The target is a SUF system NifU family Fe-S cluster assembly protein from unclassified Elusimicrobiota.

Target sequence: MEGDAELQDLYREVLLDYFRSTTRKGKLDPADVRAHGINPVCGDEIEITVQRDGGKVAKLRYAGHGCVISQASAAMMGEALEGKSEADVRALVKAFKTMMLENAPVSSLPPELEALSALEGVRKFPLRVKCATLAWNTIAQGLDAAAAVKGA

Starting minibinder, 72 residues: SIILRLTASEAKAMIVDKIFQADDKNHAFDAGYKKDDKGETWKFYYNGYDYTVHIDKNGNAIVRIEKSPHHQ

Backbone model:
Amino acid sequence: MEGDAELQDLYREVLLDYFRSTTRKGKLDPADVRAHGINPVCGDEIEITVQRDGGKVAKLRYAGHGCVISQASAAMMGEALEGKSEADVRALVKAFKTMMLENAPVSSLPPELEALSALEGVRKFPLRVKCATLAWNTIAQGLDAAAAVKGA
Amino acid sequence: SIILRLTASEAKAMIVDKIFQADDKNHAFDAGYKKDDKGETWKFYYNGYDYTVHIDKNGNAIVRIEKSPHHQ
């Protein structure tokens, strides 16, 4: 990862652009998956709704309230995960969380997660890490719950 | 109160750096963003002070910093 001033300016612009985005804000009805998450540290709340088609996350929406980091991360997640198979979704969630929680290098992110490089600096701030991972934990929980119902 | 005149790039860097450092009390950033024909306005609390950041369309920014009565 290059750490020059131009790269940091780019990361800041990317973060703020995704925070401003409303492309996938909302709720799907009907939804095949509906999951709720809350960050107990700052009270951020998210609901994720998914419509599945042929083993893929065909449409994904997120709604709720949160800080700039949680909202930007949710927007990045929706862009990266929509259209992917559930197996790819789980792999992408794992890759992001490994970078964020286990300090794997940003270069380890697959191309689908390139925008998430803008969250690299969050890793130094434990309170903000929970904001950054909220959406990703929530979608994983939703997919796990849906899988458990089918297996019954 | 303190008034700083910055470039838009400097102001955005300050905003993001403060967001990364924020604790629970500094969390109000979600409610403090607006955009209109004149530019963008960011409002947040950090370390005892209220910040109001105006970023215009010409690449200039004005930062107003005031001691916060809300957190005294």

The target's site included a helical face carrying R12, E13, L15, L16, F19 and R20, and a nonpolar patch around V68, I69, V122 and F125, with R128 nearby. Loops holding V41, C42, G66 and C67 bordered it. The binder presented its first helix, the following loop and part of its sheet. All structures and outcomes here are computed predictions, untested by experiment.

## Trial 1: F29->Y

Swapping F29->Y in the binder's loop was predicted to weaken binding relative to the start. F29 had no steady contact with the target, and the variant could not be placed reliably, so the contacts did not explain the loss.

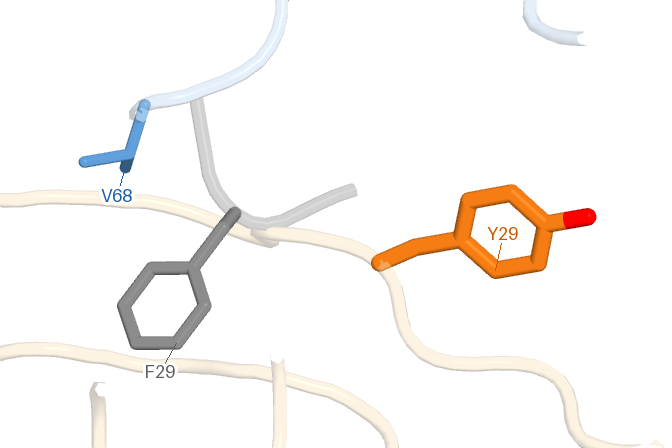
F29->Y overlaid on the earlier pose near target V68, with the old side chain gray, the new one orange and the target blue. In every panel, a dashed line is a polar contact in that particular model; the text counts only contacts that most of the models share.

## Trial 2: D30->M

The loop swap D30->M was predicted to be harmful and was dropped. Aspartate had hydrogen-bonded to the backbone of target G66, which a methionine side chain is poorly suited to do. That may have mattered, although the variant's pose was uncertain.

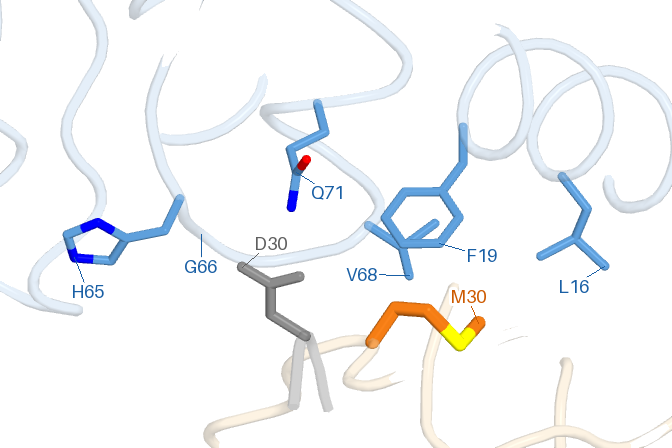
D30->M with target F19, H65, G66 and Q71.

## Trial 3: W42->Y

With W42->Y in its third strand, the binder was predicted to bind better and became the running best. Tryptophan had rested against target L16 and F19. Tyrosine kept F19 and both touched and hydrogen-bonded to R20, suggesting that a ring with a polar tip suits this mixed surface. Binder A31 also settled against target F19 and C67 and formed a backbone hydrogen bond with G66.

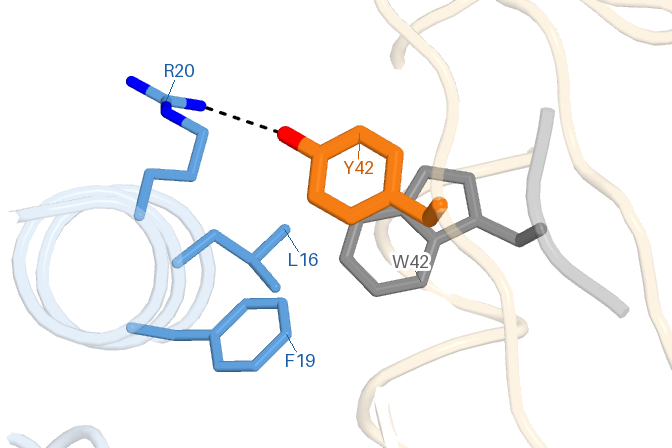
W42->Y with target L16, F19 and R20.

## Trial 4: V16->A, F20->M, Y42->L

Together, V16->A and F20->M in the helix and Y42->L in the sheet were predicted to weaken binding greatly, and none was kept. Binder V16 had contacted target R12, L15 and L16, while binder F20 lay among target L15, I69, G121, V122 and F125. No reliable pose emerged. Shrinking the valine and removing both rings probably cost packing, but no single swap could be blamed.

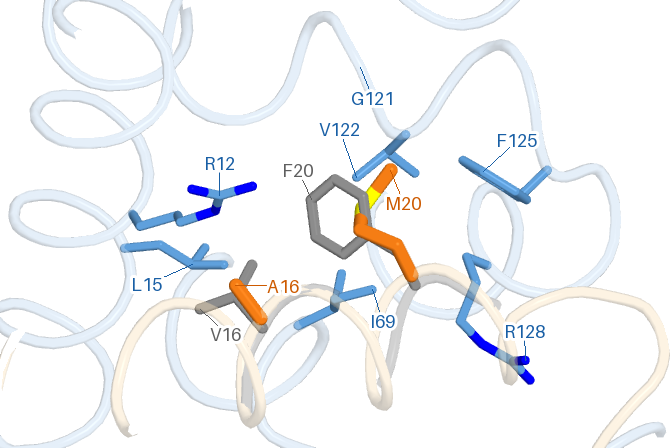
F20->M and V16->A overlaid on the earlier pose, with target R12, L15, I69, V122 and F125.

## Trial 5: D30->S

D30->S was predicted to destabilize the complex, so aspartate stayed. In the running best it only grazed target H65, G66 and C67, and serine was similarly loose against F19, G66 and Q71. The cost may have come through its neighbors: binder F29 left target C42, and binder A31 lost target F19 and the backbone bond to G66.

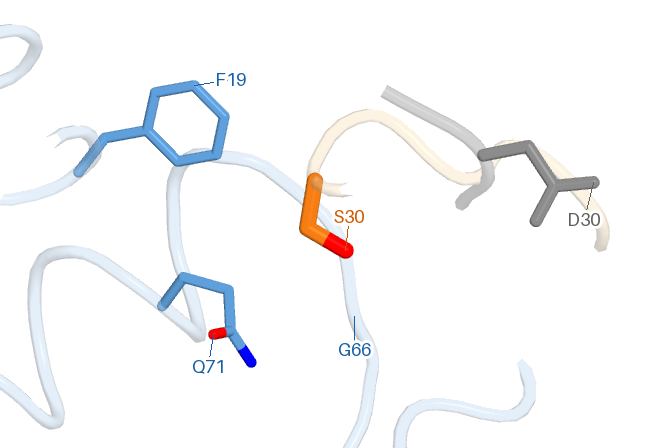
D30->S with target F19, G66 and Q71, the old binder overlaid on the new pose.

## Trial 6: K12->R, I19->F, Y42->E

The variant carrying K12->R, I19->F and Y42->E was predicted to bind far worse and was set aside. In the helix, binder K12 had formed a salt bridge with target E13 while lying near the like-charged R20, and binder I19 had touched target V68 and I69. Crowding at position 19 or loss of the ring at 42 could have contributed, but the swaps came together and gave no dependable pose.

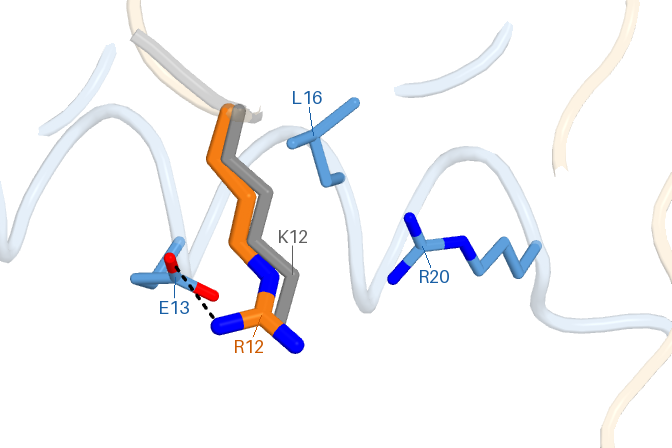
K12->R with target E13, L16 and R20.

## Trial 7: I19->A

I19->A in the helix was predicted to strengthen binding greatly, giving a new running best. Alanine still reached target V68 and I69, and binder D30 regained its hydrogen bond to the target's G66 backbone. Binder V16 lost target L15, and binder F29 lost target C42. Isoleucine may have been too bulky here, with a methyl group letting the helix and loop seat more comfortably.

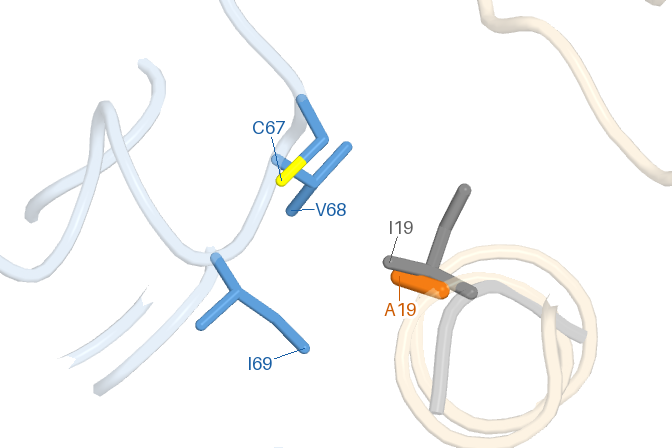
I19->A with target C67, V68 and I69.

## Trial 8: D24->E, K25->E, A31->T

The loop swaps D24->E, K25->E and A31->T were predicted to be harmless as a set, but brought no gain and were not kept. Position 24 traded a salt bridge with target R128 for packing against V41 and L127, and position 25 lost its faint contacts. Threonine preserved alanine's contacts with target F19, C67 and V68 and the backbone bond to G66. Opposing effects could have cancelled.

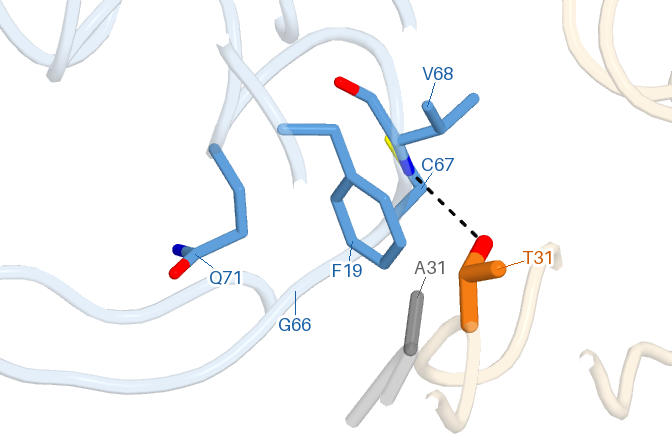
A31->T with target F19, G66, C67, V68 and Q71.

## Trial 9: D30->S

Tried on the A19 design, D30->S was predicted to leave binding about the same, and the running best stood. Serine reproduced aspartate's contact with target H65 and its hydrogen bonds to Q71 and the G66 backbone. The contrast with trial 5 suggests that this swap's effect depended on how the loop was seated.

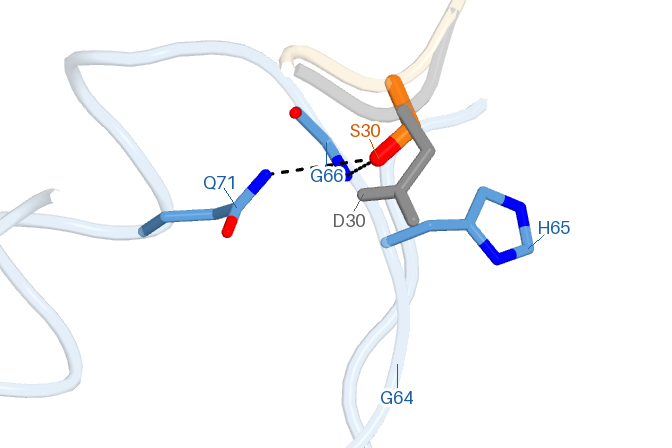
D30->S with target G64, H65, G66 and Q71.

## Trial 10: D30->Q

D30->Q was predicted to be harmless, though it was not adopted. Glutamine retained the contact with target H65 and the bond to G66 but lost the bond to Q71. Apparently neither that bond nor the negative charge was essential here.

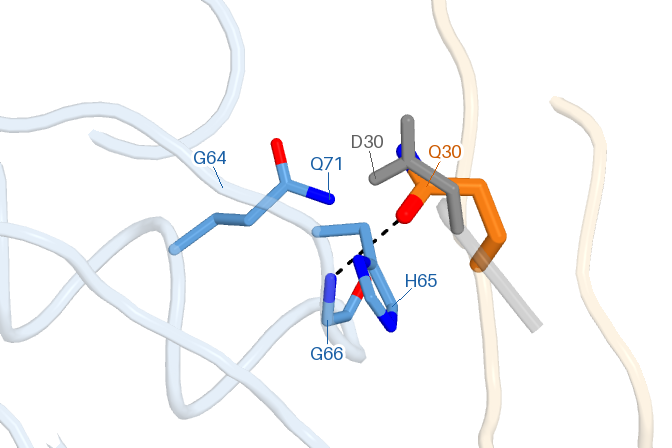
D30->Q with target G64, H65, G66 and Q71.

## Trial 11: D24->L

The loop swap D24->L was predicted to destabilize the complex severely and was discarded. Leucine gave up the salt bridge to target R128 and leaned on V41 and L127. Glutamate had made the same trade in trial 8, alongside other swaps, without a net penalty. Keeping an acidic or polar side chain may therefore have mattered more than the bridge itself.

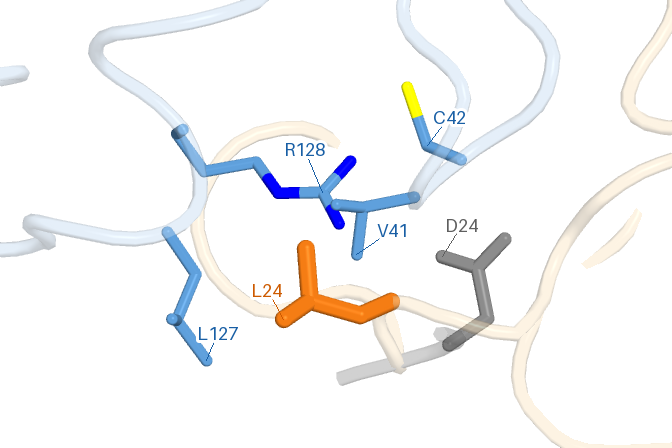
D24->L with target V41, C42, L127 and R128.

## Trial 12: V16->F, A19->L, E40->D

Combining V16->F, A19->L and E40->D was predicted to weaken binding sharply, leaving the running best unchanged. Binder V16 had fitted against target R12 and L16, and binder A19 against target V68 and I69, whereas E40 in the binder's sheet only brushed target R20. The variant had no trustworthy pose. Overfilling the helix face would fit trial 7, but was not isolated.

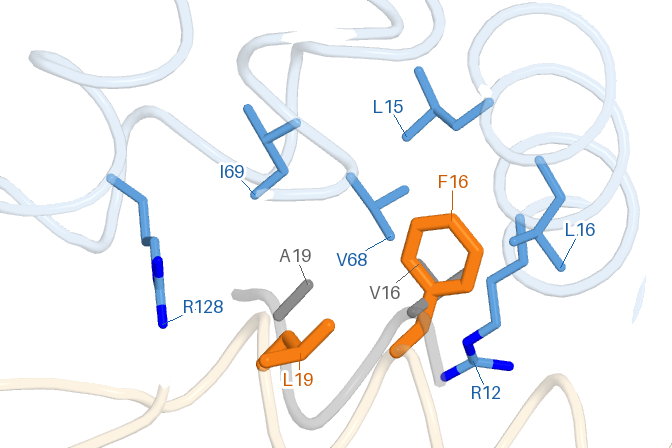
V16->F and A19->L with target R12, L15, L16, V68 and I69.

## Trial 13: K12->N, F20->D, H27->I

K12->N, F20->D and H27->I were jointly predicted to be very harmful and were not retained. They removed the charge that paired with target E13, put an acid where phenylalanine had filled the nonpolar patch, and replaced a loop histidine that skimmed target V41 and C42. Burying a charge is usually costly, but the pose was unresolved and each swap's share remained unknown.

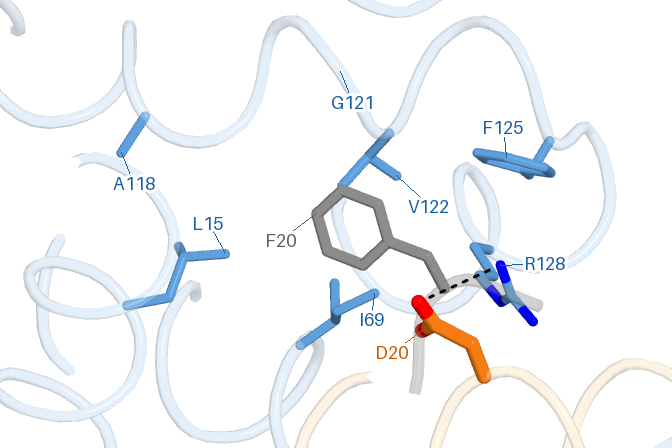
F20->D with target L15, I69, G121, V122 and F125.

## Trial 14: A31->D

With A31->D, the binder was predicted to bind worse, so alanine remained. It had nestled against target F19, C67 and V68, its backbone hydrogen-bonding to G66 and Q71. Aspartate made no lasting contact, and binder D30 lost its own bond to target G66. This snug, largely nonpolar spot probably accommodated a carboxylate poorly.

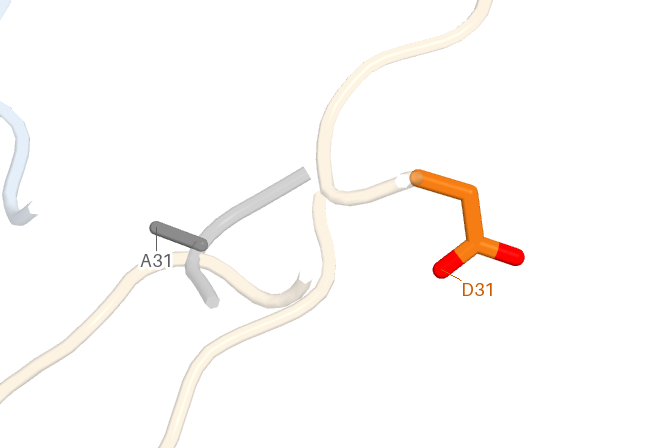
A31->D, the old binder overlaid on the new pose, with no target residue close enough to draw.

## Trial 15: H27->G, F29->V, D30->S

The loop swaps H27->G, F29->V and D30->S were predicted to stabilize the complex, and all entered the running best. Where histidine had made only glancing contact, glycine formed a backbone-to-backbone hydrogen bond with target C42. Position 29 stayed peripheral, and serine kept aspartate's contacts with target H65, G66 and Q71. Glycine's flexibility may have allowed the new bond, but the gain belonged to the set, since serine alone had been neutral and the others were not tried singly.

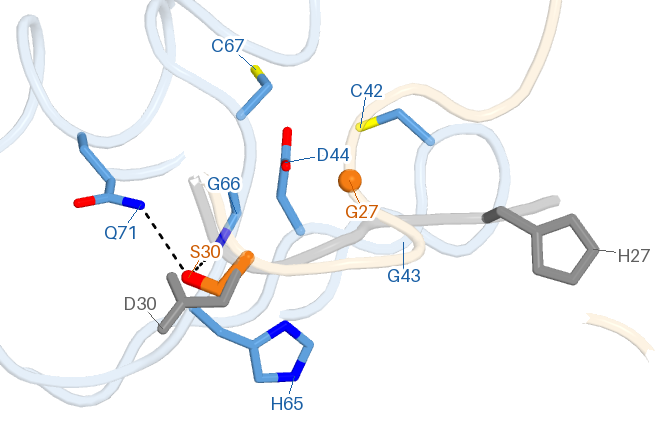
D30->S and H27->G with target C42, H65, G66 and Q71.

## Trial 16: A31->T

On its own, A31->T was predicted to weaken binding greatly and was rejected. Threonine held none of alanine's contacts, and binder S30 came away from target H65, G66 and Q71. Threonine had been tolerated in trial 8, so room for its branched side chain seemingly depended on the surrounding loop sequence.

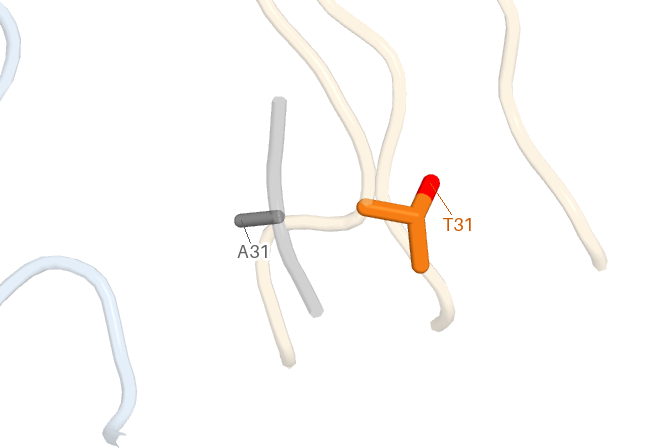
A31->T, the old binder overlaid on the new pose, with no target residue near enough to show.

## Trial 17: Y33->Q

Y33->Q in the binder's second strand was predicted to be very harmful, and tyrosine was kept. Glutamine still touched target F19 and R20, but binder A19 lost target I69, and binder S30 lost target H65 and G66. The broad aromatic ring may have braced the binder in a way a flexible amide could not.

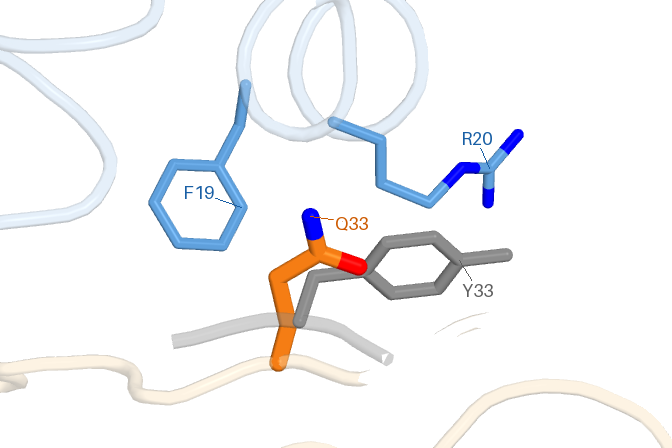
Y33->Q with target F19 and R20.

## Trial 18: F20->V, S30->T, A31->H

The variant with F20->V, S30->T and A31->H was predicted to bind far worse and did not replace the running best. Valine reached target I69 and F125 but no longer L15, G121 or V122. Threonine lost serine's hydrogen bonds, while histidine kept most of alanine's contacts. Both an underfilled patch and a loosened loop were plausible causes.

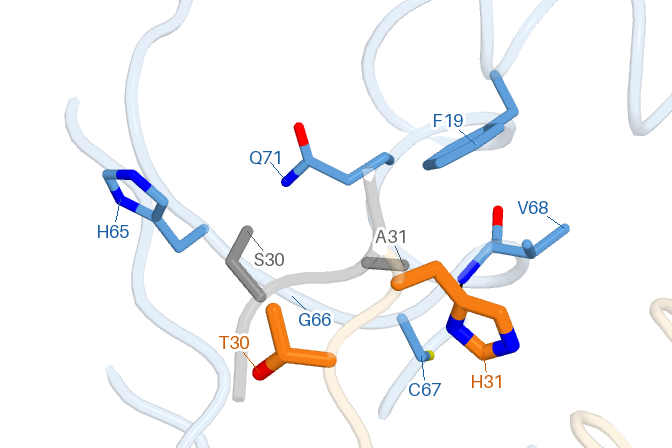
A31->H and S30->T with target F19, H65, G66, C67, V68 and Q71.

## The resulting design and the target's preferences

The overall best came from trial 15. It carried I19->A, H27->G, F29->V, D30->S and W42->Y, and was predicted to bind far better than the start, with a confidently modelled interface.

Final sequence: SIILRLTASEAKAMIVDKAFQADDKNGAVSAGYKKDDKGETYKFYYNGYDYTVHIDKNGNAIVRIEKSPHHQ

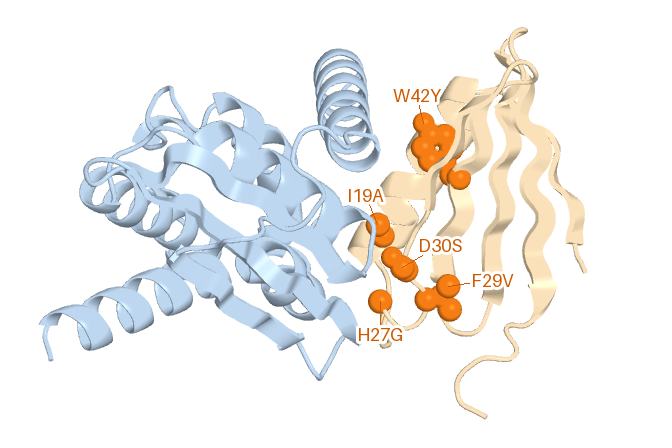
The whole final complex, with the target pale blue, the binder pale orange and side chains that differ from the start as orange spheres.

On the binder's helix, the predictions favor a small side chain at 19, facing target I69, beside a large nonpolar F20 spanning target L15, I69, G121, V122 and F125. Binder V16 adds compact packing, while binder K12 and D17 pair with target E13 and R12. Of these helix positions, only 19 was varied alone. On the sheet, the predictions favor tyrosines at 33 and 42 against target F19 and R20.

In the binder's loop, they favor an acid at 24, alanine at 31, and a hydrogen-bonding aspartate, serine or glutamine at 30, depending on context. Glycine at 27, favored together with V29 and S30, offers its backbone to target C42. They argue against bulk at 19, leucine at 24, methionine at 30, a charged or branched residue at 31 and loss of the ring at 33. A swap tolerated in one version of this loop needs checking again in another.